# Mutating a nanobody against a Spo0A homolog

The target is a stage 0 sporulation protein A homolog from Eubacteriales: MNILTWDGLADIDSFHGERVMIIDDNEINLEVMQTIFNDFGLHTDAFVSGQKALESYQNSEPFSYQFILIDLNLYGMDGYDIAKFIRSADRQDSKEIPIYAVTANLLPSAKMKATECEMNGYVDKPVNYAALLEMIHSVLGV

The starting binder is a nanobody (VHH): QVQLVESGGGLVQPGRSLRLSCAASGYTFSGNAIAWYRQAPGKQRELVASIAYRGRTKYADSVKGRFTISRDNGKNTVYLQMNSLKPEDTAVYYCNVLLTDYWGQGTQVTVSS

Backbone model:
């Protein structure tokens, strides 16, 4: 059973170019998410590497990224470490930017660790894109 | 341990007002997106109002102009001011941190003449 078709997304309002970051070492997952997000009017920067994502964040203007999605199962630097690095950055948006964990197995211990690393919440895999896009509208207030 | 506690529900006559509160412990509301949902008997839970991480608010059409969501950073609390209450507003009201499974226990609002 496939999760959703493009037809299931027909009633979701479009965004207006809000810039977002997604991080996942699975290139197929990134391409799917980026395509869907961009089709709905988000400006999505996608990274297979936590190091490249952090470089892009550090080089960005404060508040240009509106939220960040981080897969917890990253090779090398784990998603919790990425969140901690962003939260420790010496810039105006480091404590405010919403950071959400993406995970296939949301055990209570993973929820606790996400909170301890100052992540704002979590998205279960497989991603329900209609639900996620509606929730992003509410998170951003648009 | 994250805990959300709603309060302020009750039985009121149509046209009156109530103010609901949702207080958090173990989680900071400031800088996070919070929503009020409601569930009437035999109906699905529905979004009533939300406050975005930067403070912008959204409302269901059925409550727009009557309900106001707000937050108090100093008290780690989110409010729902409910004015001009109608019998169709009768429900259990829940607060939720968006994109989490953090929910309160709910508070009953009953609007009856």

Numbering is sequential along each chain and follows no antibody scheme. The nanobody's CDR3 lies along the target strand carrying Y122, reaching the helix residues K111, T115 and M135. CDR1 meets the target's N120 loop, while CDR2 covers its P98 and the C-terminal stretch from V139 to V142.

All structures and binding outcomes here are computer predictions, not measurements. Each variant is compared with the reference, meaning the best design so far.

## The loops facing E96 and N120

Assuming the binder acquires Y53->R, the complex is predicted to be more stable. In CDR2, the tyrosine packs against the target's E96, P98, V139 and L140 and hydrogen bonds to the Q66 backbone. Arginine gives up the Q66 and L140 contacts but forms a salt bridge with E96 and a hydrogen bond to its backbone. It keeps the packing on P98 and V139, along with a main-chain bond to V139. A long aliphatic stem with a positive tip probably suits this partly greasy, partly acidic patch. The variant becomes the reference.

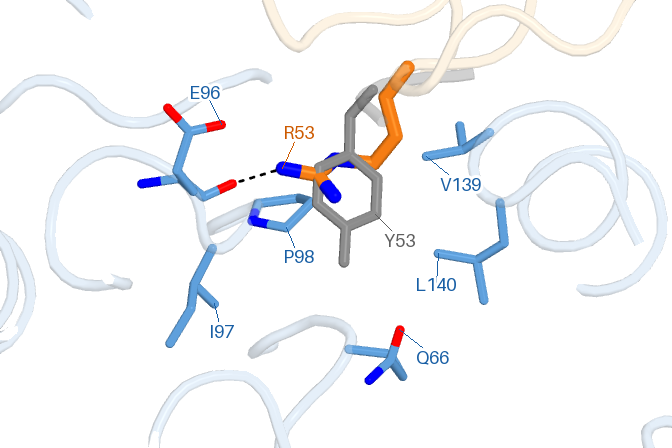
Y53->R near Q66, E96, P98, V139 and L140, with the old side chain in gray, the new one in orange and target residues in blue. Throughout, dashed lines are the polar contacts of just the one model drawn; some don't hold up in repeat predictions, and the text doesn't count them.

When N32->S is applied, binding should strengthen. The CDR1 asparagine both packs on and hydrogen bonds to the target's N120, whereas serine keeps only the hydrogen bond. Nearby, the binder's R53 gains a hydrogen bond to Q66 while losing its bond to the E96 backbone and its packing on V139. The binder's K58 also loses its bond to the V142 backbone. These trades don't obviously add up to a gain, but a smaller polar residue may let the loops settle more comfortably. S32 joins R53 in the reference.

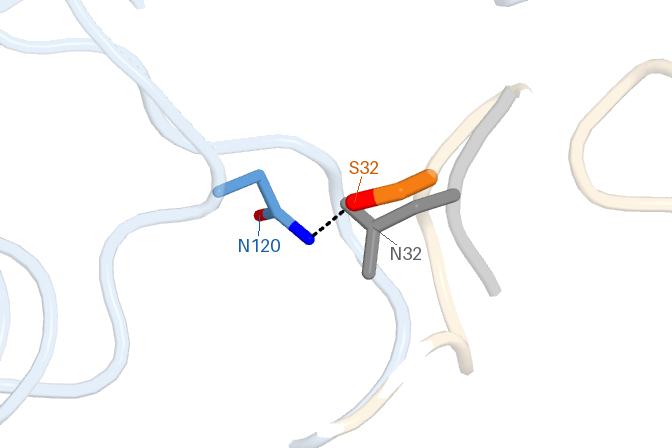
N32->S beside the target's N120.

## The flanks at V142 and K111

The predicted grip of the K58->I variant loosens sharply. In the reference, this lysine at the end of CDR2 only grazes the target's V142, and with isoleucine no reliable bound structure emerges. So faint a contact doesn't explain the drop, though an exposed edge may prefer a flexible, charged side chain. K58 stays.

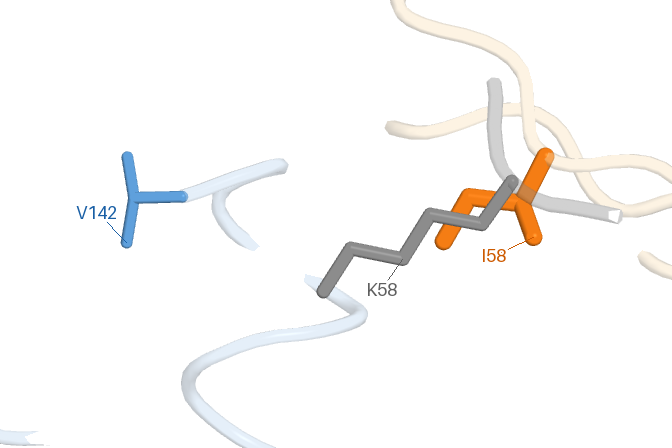
K58->I next to the target's V142.

D101->Y is flagged for a large fall in predicted affinity. The CDR3 aspartate forms a salt bridge with the target's K111, hydrogen bonds to Y122 through both side chain and backbone, and packs on both residues. The tyrosine variant cannot be placed on the target with confidence. It removes the negative charge and adds a bulky ring, and either change could disrupt this polar cluster. The reference keeps D101.

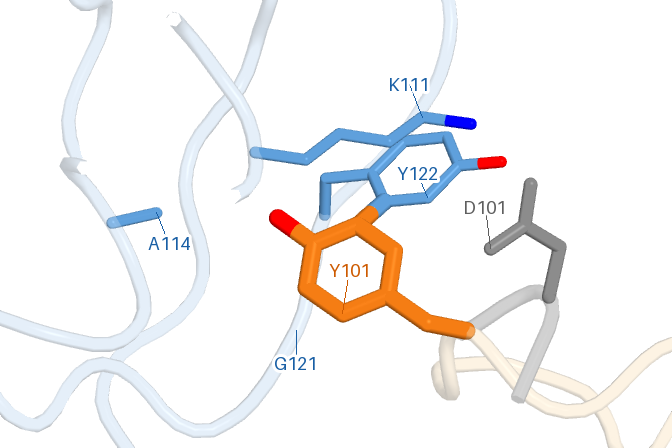
D101->Y with the target's K111, A114, G121 and Y122.

## CDR1 and CDR2 between N120 and V139

The G31->L variant is expected to be far less able to bind. This CDR1 glycine sits within brushing distance of the target's E96, P98, Y100, N120 and V139. That could look like a pocket to fill, yet leucine yields no convincing complex. The likelier reading is that the loop already passes too close to the target to fit a large side chain, and the mutation is dropped.

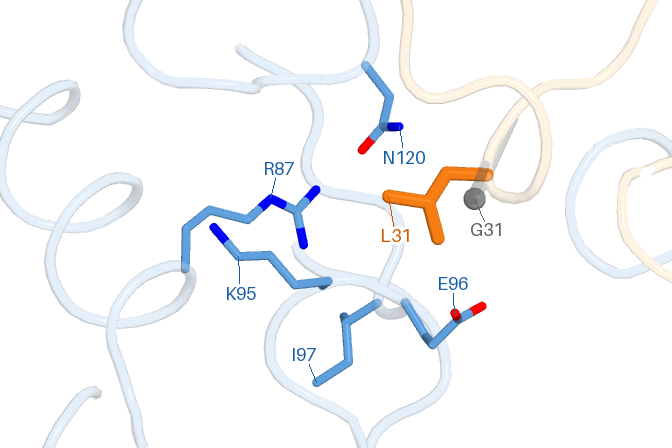
G31->L among the target's K95, E96, I97 and N120.

After G31->T, the modelled binder holds on much more loosely than the reference. Threonine is smaller than leucine and offers a hydroxyl to the polar E96 and N120 neighborhood, but again there is no dependable pose. Leucine's greasiness therefore seems not to be the whole problem, and glycine remains.

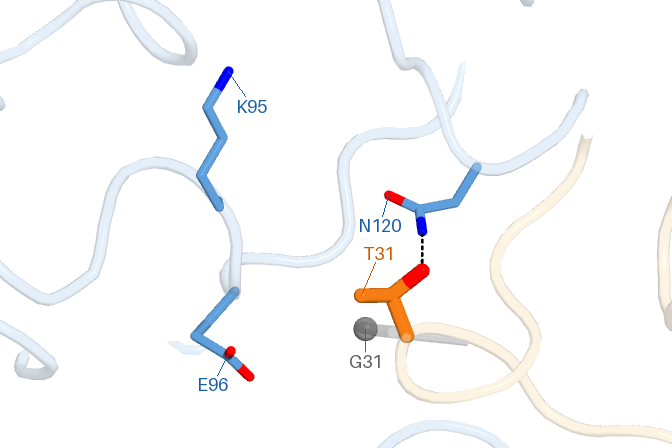
G31->T near the target's K95, E96 and N120.

With R53->D, the complex is predicted to be far less stable. The reference arginine now hydrogen bonds to the target's Q66, packs on P98 and L140, and keeps its main-chain bond to V139. The aspartate variant has no trustworthy bound arrangement. Tyrosine and arginine both have the reach and nonpolar surface to cover P98, while aspartate has neither and would bring negative charge near E96. R53 is retained.

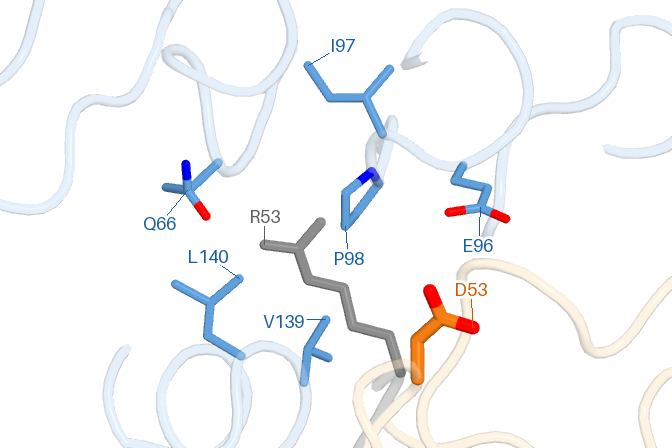
R53->D, laid onto the reference pose, with the target's Q66, E96, P98, V139 and L140.

When S32->L is applied, binding should weaken greatly. Serine hydrogen bonds to the target's N120, which a leucine side chain cannot do, and the variant finds no clear placement. Leucine is close in size to the original asparagine, so lost polarity is a plausible cause, perhaps with some crowding. Serine stays.

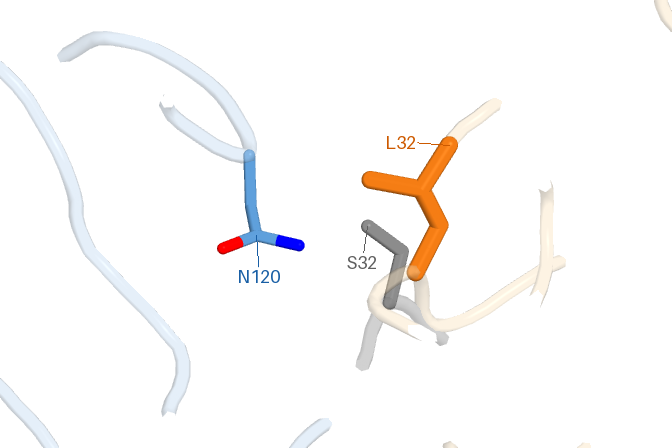
S32->L, laid onto the reference pose, beside the target's N120.

The computed grip of the G31->A variant loosens drastically. Alanine adds just a methyl group where glycine skims the target's P98 and N120 loops, and even this leaves the binding mode unresolved. Taken with leucine and threonine, it suggests either that there is no room for a side chain or that CDR1 needs a backbone shape that glycine adopts most easily. The reference is unchanged.

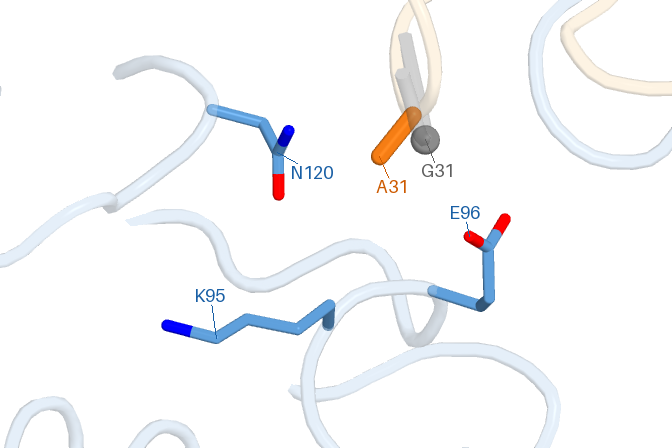
G31->A near the target's K95, E96 and N120.

A52->Y is marked down steeply in predicted affinity. The CDR2 alanine lightly touches the target from S138 to G141, at the end of a helix. With tyrosine, no credible complex is found. A ring here probably pushes CDR2 away from that helix, which could also cost neighboring R53 its main-chain bond to V139. A52 is kept.

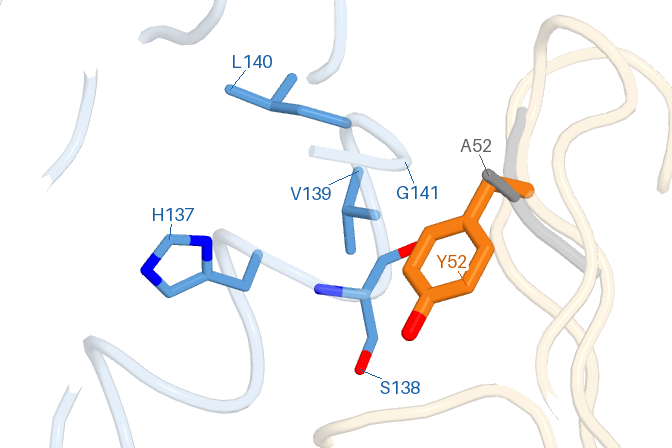
A52->Y, laid onto the reference pose, against the target's H137 to G141.

The S32->G variant is expected to leave the binder much less able to bind. Removing the side chain removes the hydroxyl available to the target's N120, and the pose becomes uncertain. Shrinking the residue is evidently not enough. Asparagine and serine can both hydrogen bond through their side chains while leucine and glycine cannot, which points to that bond as the requirement. S32 remains.

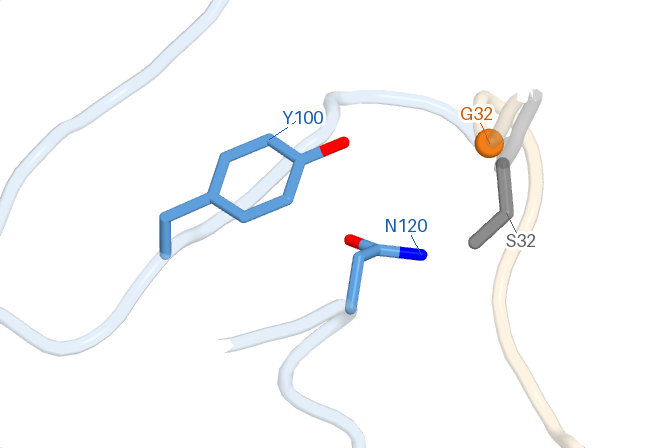
S32->G with the target's Y100 and N120.

## The CDR3 strand and the rim

After L99->I, the binder is predicted to hold on more loosely than the reference. The CDR3 leucine packs on the target's Y100 and M135 and makes a main-chain hydrogen bond with Y122. Isoleucine preserves the packing but loses that bond, and the binder's adjacent L98 comes off M135. Branching closer to the backbone probably shifts the strand enough to spoil the pairing, despite the identical size. Leucine stays.

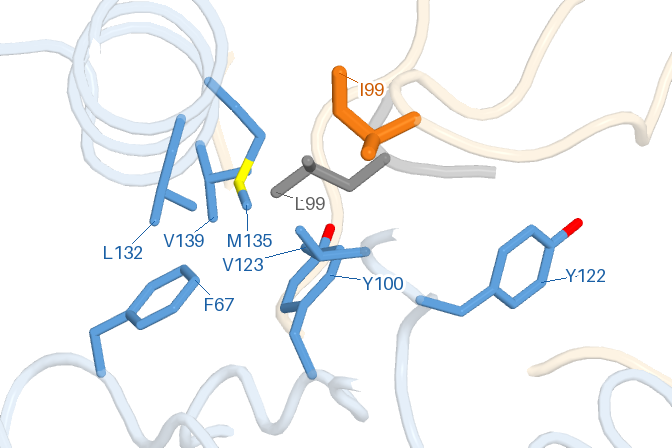
L99->I among the target's Y100, Y122, V123, L132, M135 and V139.

Should the binder acquire K58->P, the modelled complex is far less stable. The lysine's marginal contact with the target's V142 gives way to no well-defined pose. Proline could distort the binder's strand here, but isoleucine also fares badly, so losing the lysine itself may matter. The contacts don't settle the question, and K58 is kept.

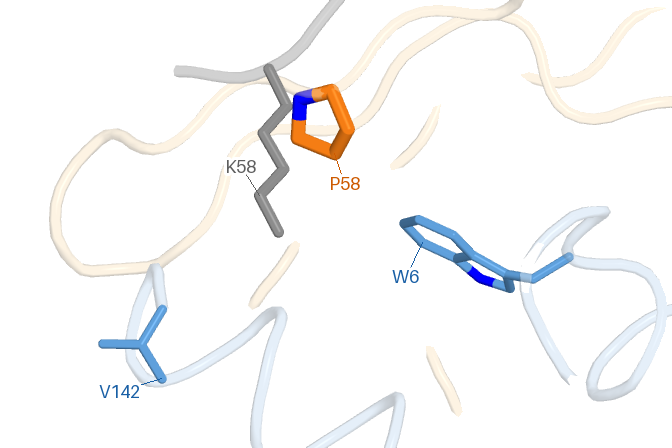
K58->P with the target's W6 and V142.

When G26->L is applied, binding should strengthen. At the start of CDR1, both glycine and leucine make only glancing contact with the target's T115, so no new interaction accounts for the gain. Leucine may restrain the loop in a useful shape, though that is conjecture. L26 is carried into the reference.

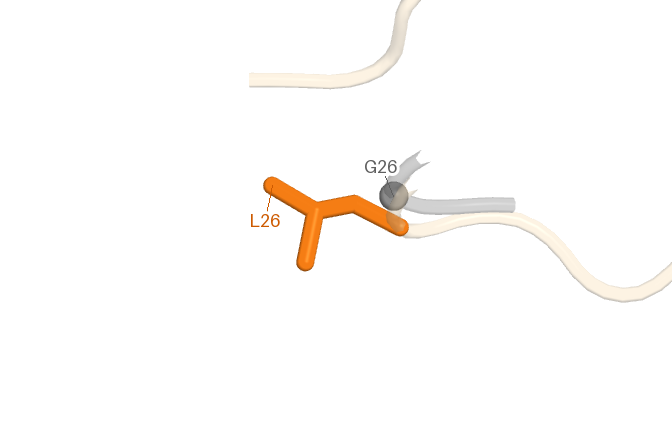
G26->L, with no target residue close enough to be drawn.

The predicted grip of the Y27->W variant loosens. The CDR1 tyrosine packs on the target's N120 and hydrogen bonds to its backbone. Tryptophan keeps the packing and reaches T115, but loses the hydrogen bond. Elsewhere, the binder's L47 and K58 begin to pack on the target's W6. The added contact apparently fails to make up for the lost polar anchor, so Y27 stays.

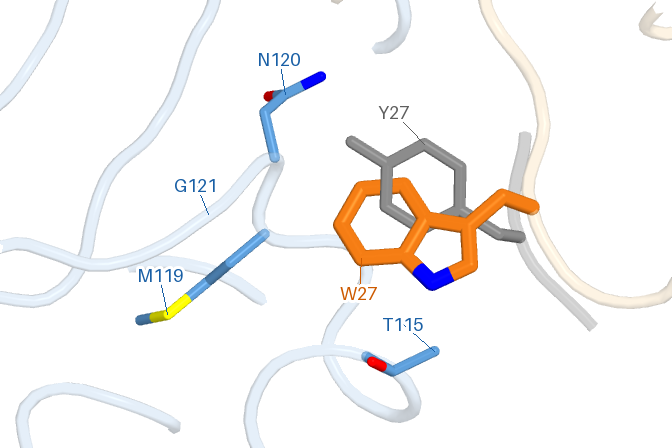
Y27->W near the target's T115, M119, N120 and G121.

## The whole interface

The best design is G26->L + N32->S + Y53->R, which is predicted to bind far better than the start and has a confidently modelled interface: QVQLVESGGGLVQPGRSLRLSCAASLYTFSGSAIAWYRQAPGKQRELVASIARRGRTKYADSVKGRFTISRDNGKNTVYLQMNSLKPEDTAVYYCNVLLTDYWGQGTQVTVSS

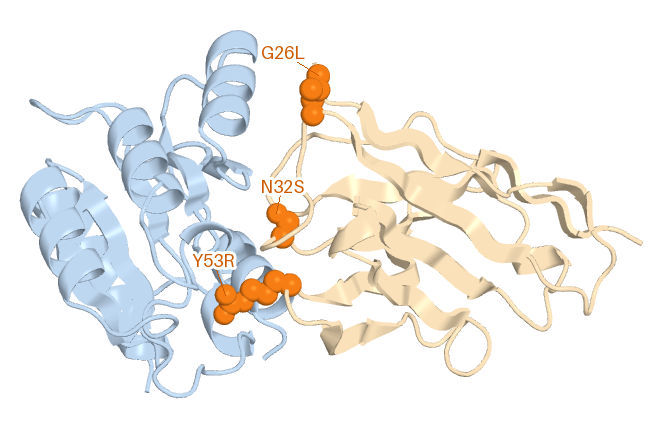
The final complex, with the target in pale blue, the binder in pale orange and the side chains that differ from the start as orange spheres.

## What this target wants

Along the target's Y122 strand, the predictions favor a CDR3 that pairs backbone to backbone. Leucine at binder position 99 covers the target's Y100 and M135, with L98 alongside, and aspartate at 101 meets K111 and Y122. Around the target's N120 they favor hydrogen bonding, from tyrosine at binder position 27 and a small polar residue at 32, with serine the best of those tried.

At binder position 53 they favor a long side chain, preferably arginine, that lies across the target's P98 and L140 and reaches Q66. In the final model, the salt bridge to E96 comes from the binder's neighboring R54. Leucine at 26 and lysine at 58 are also preferred, for reasons the contacts leave open.

The predictions argue against any side chain at binder position 31, bulk at 52, an acid at 53, and trading the polar anchors at 27, 32 and 101 for larger, greasier residues. Light contact is a poor guide to spare room on this target, and the models reward keeping its hydrogen bonds over simply covering more of its surface.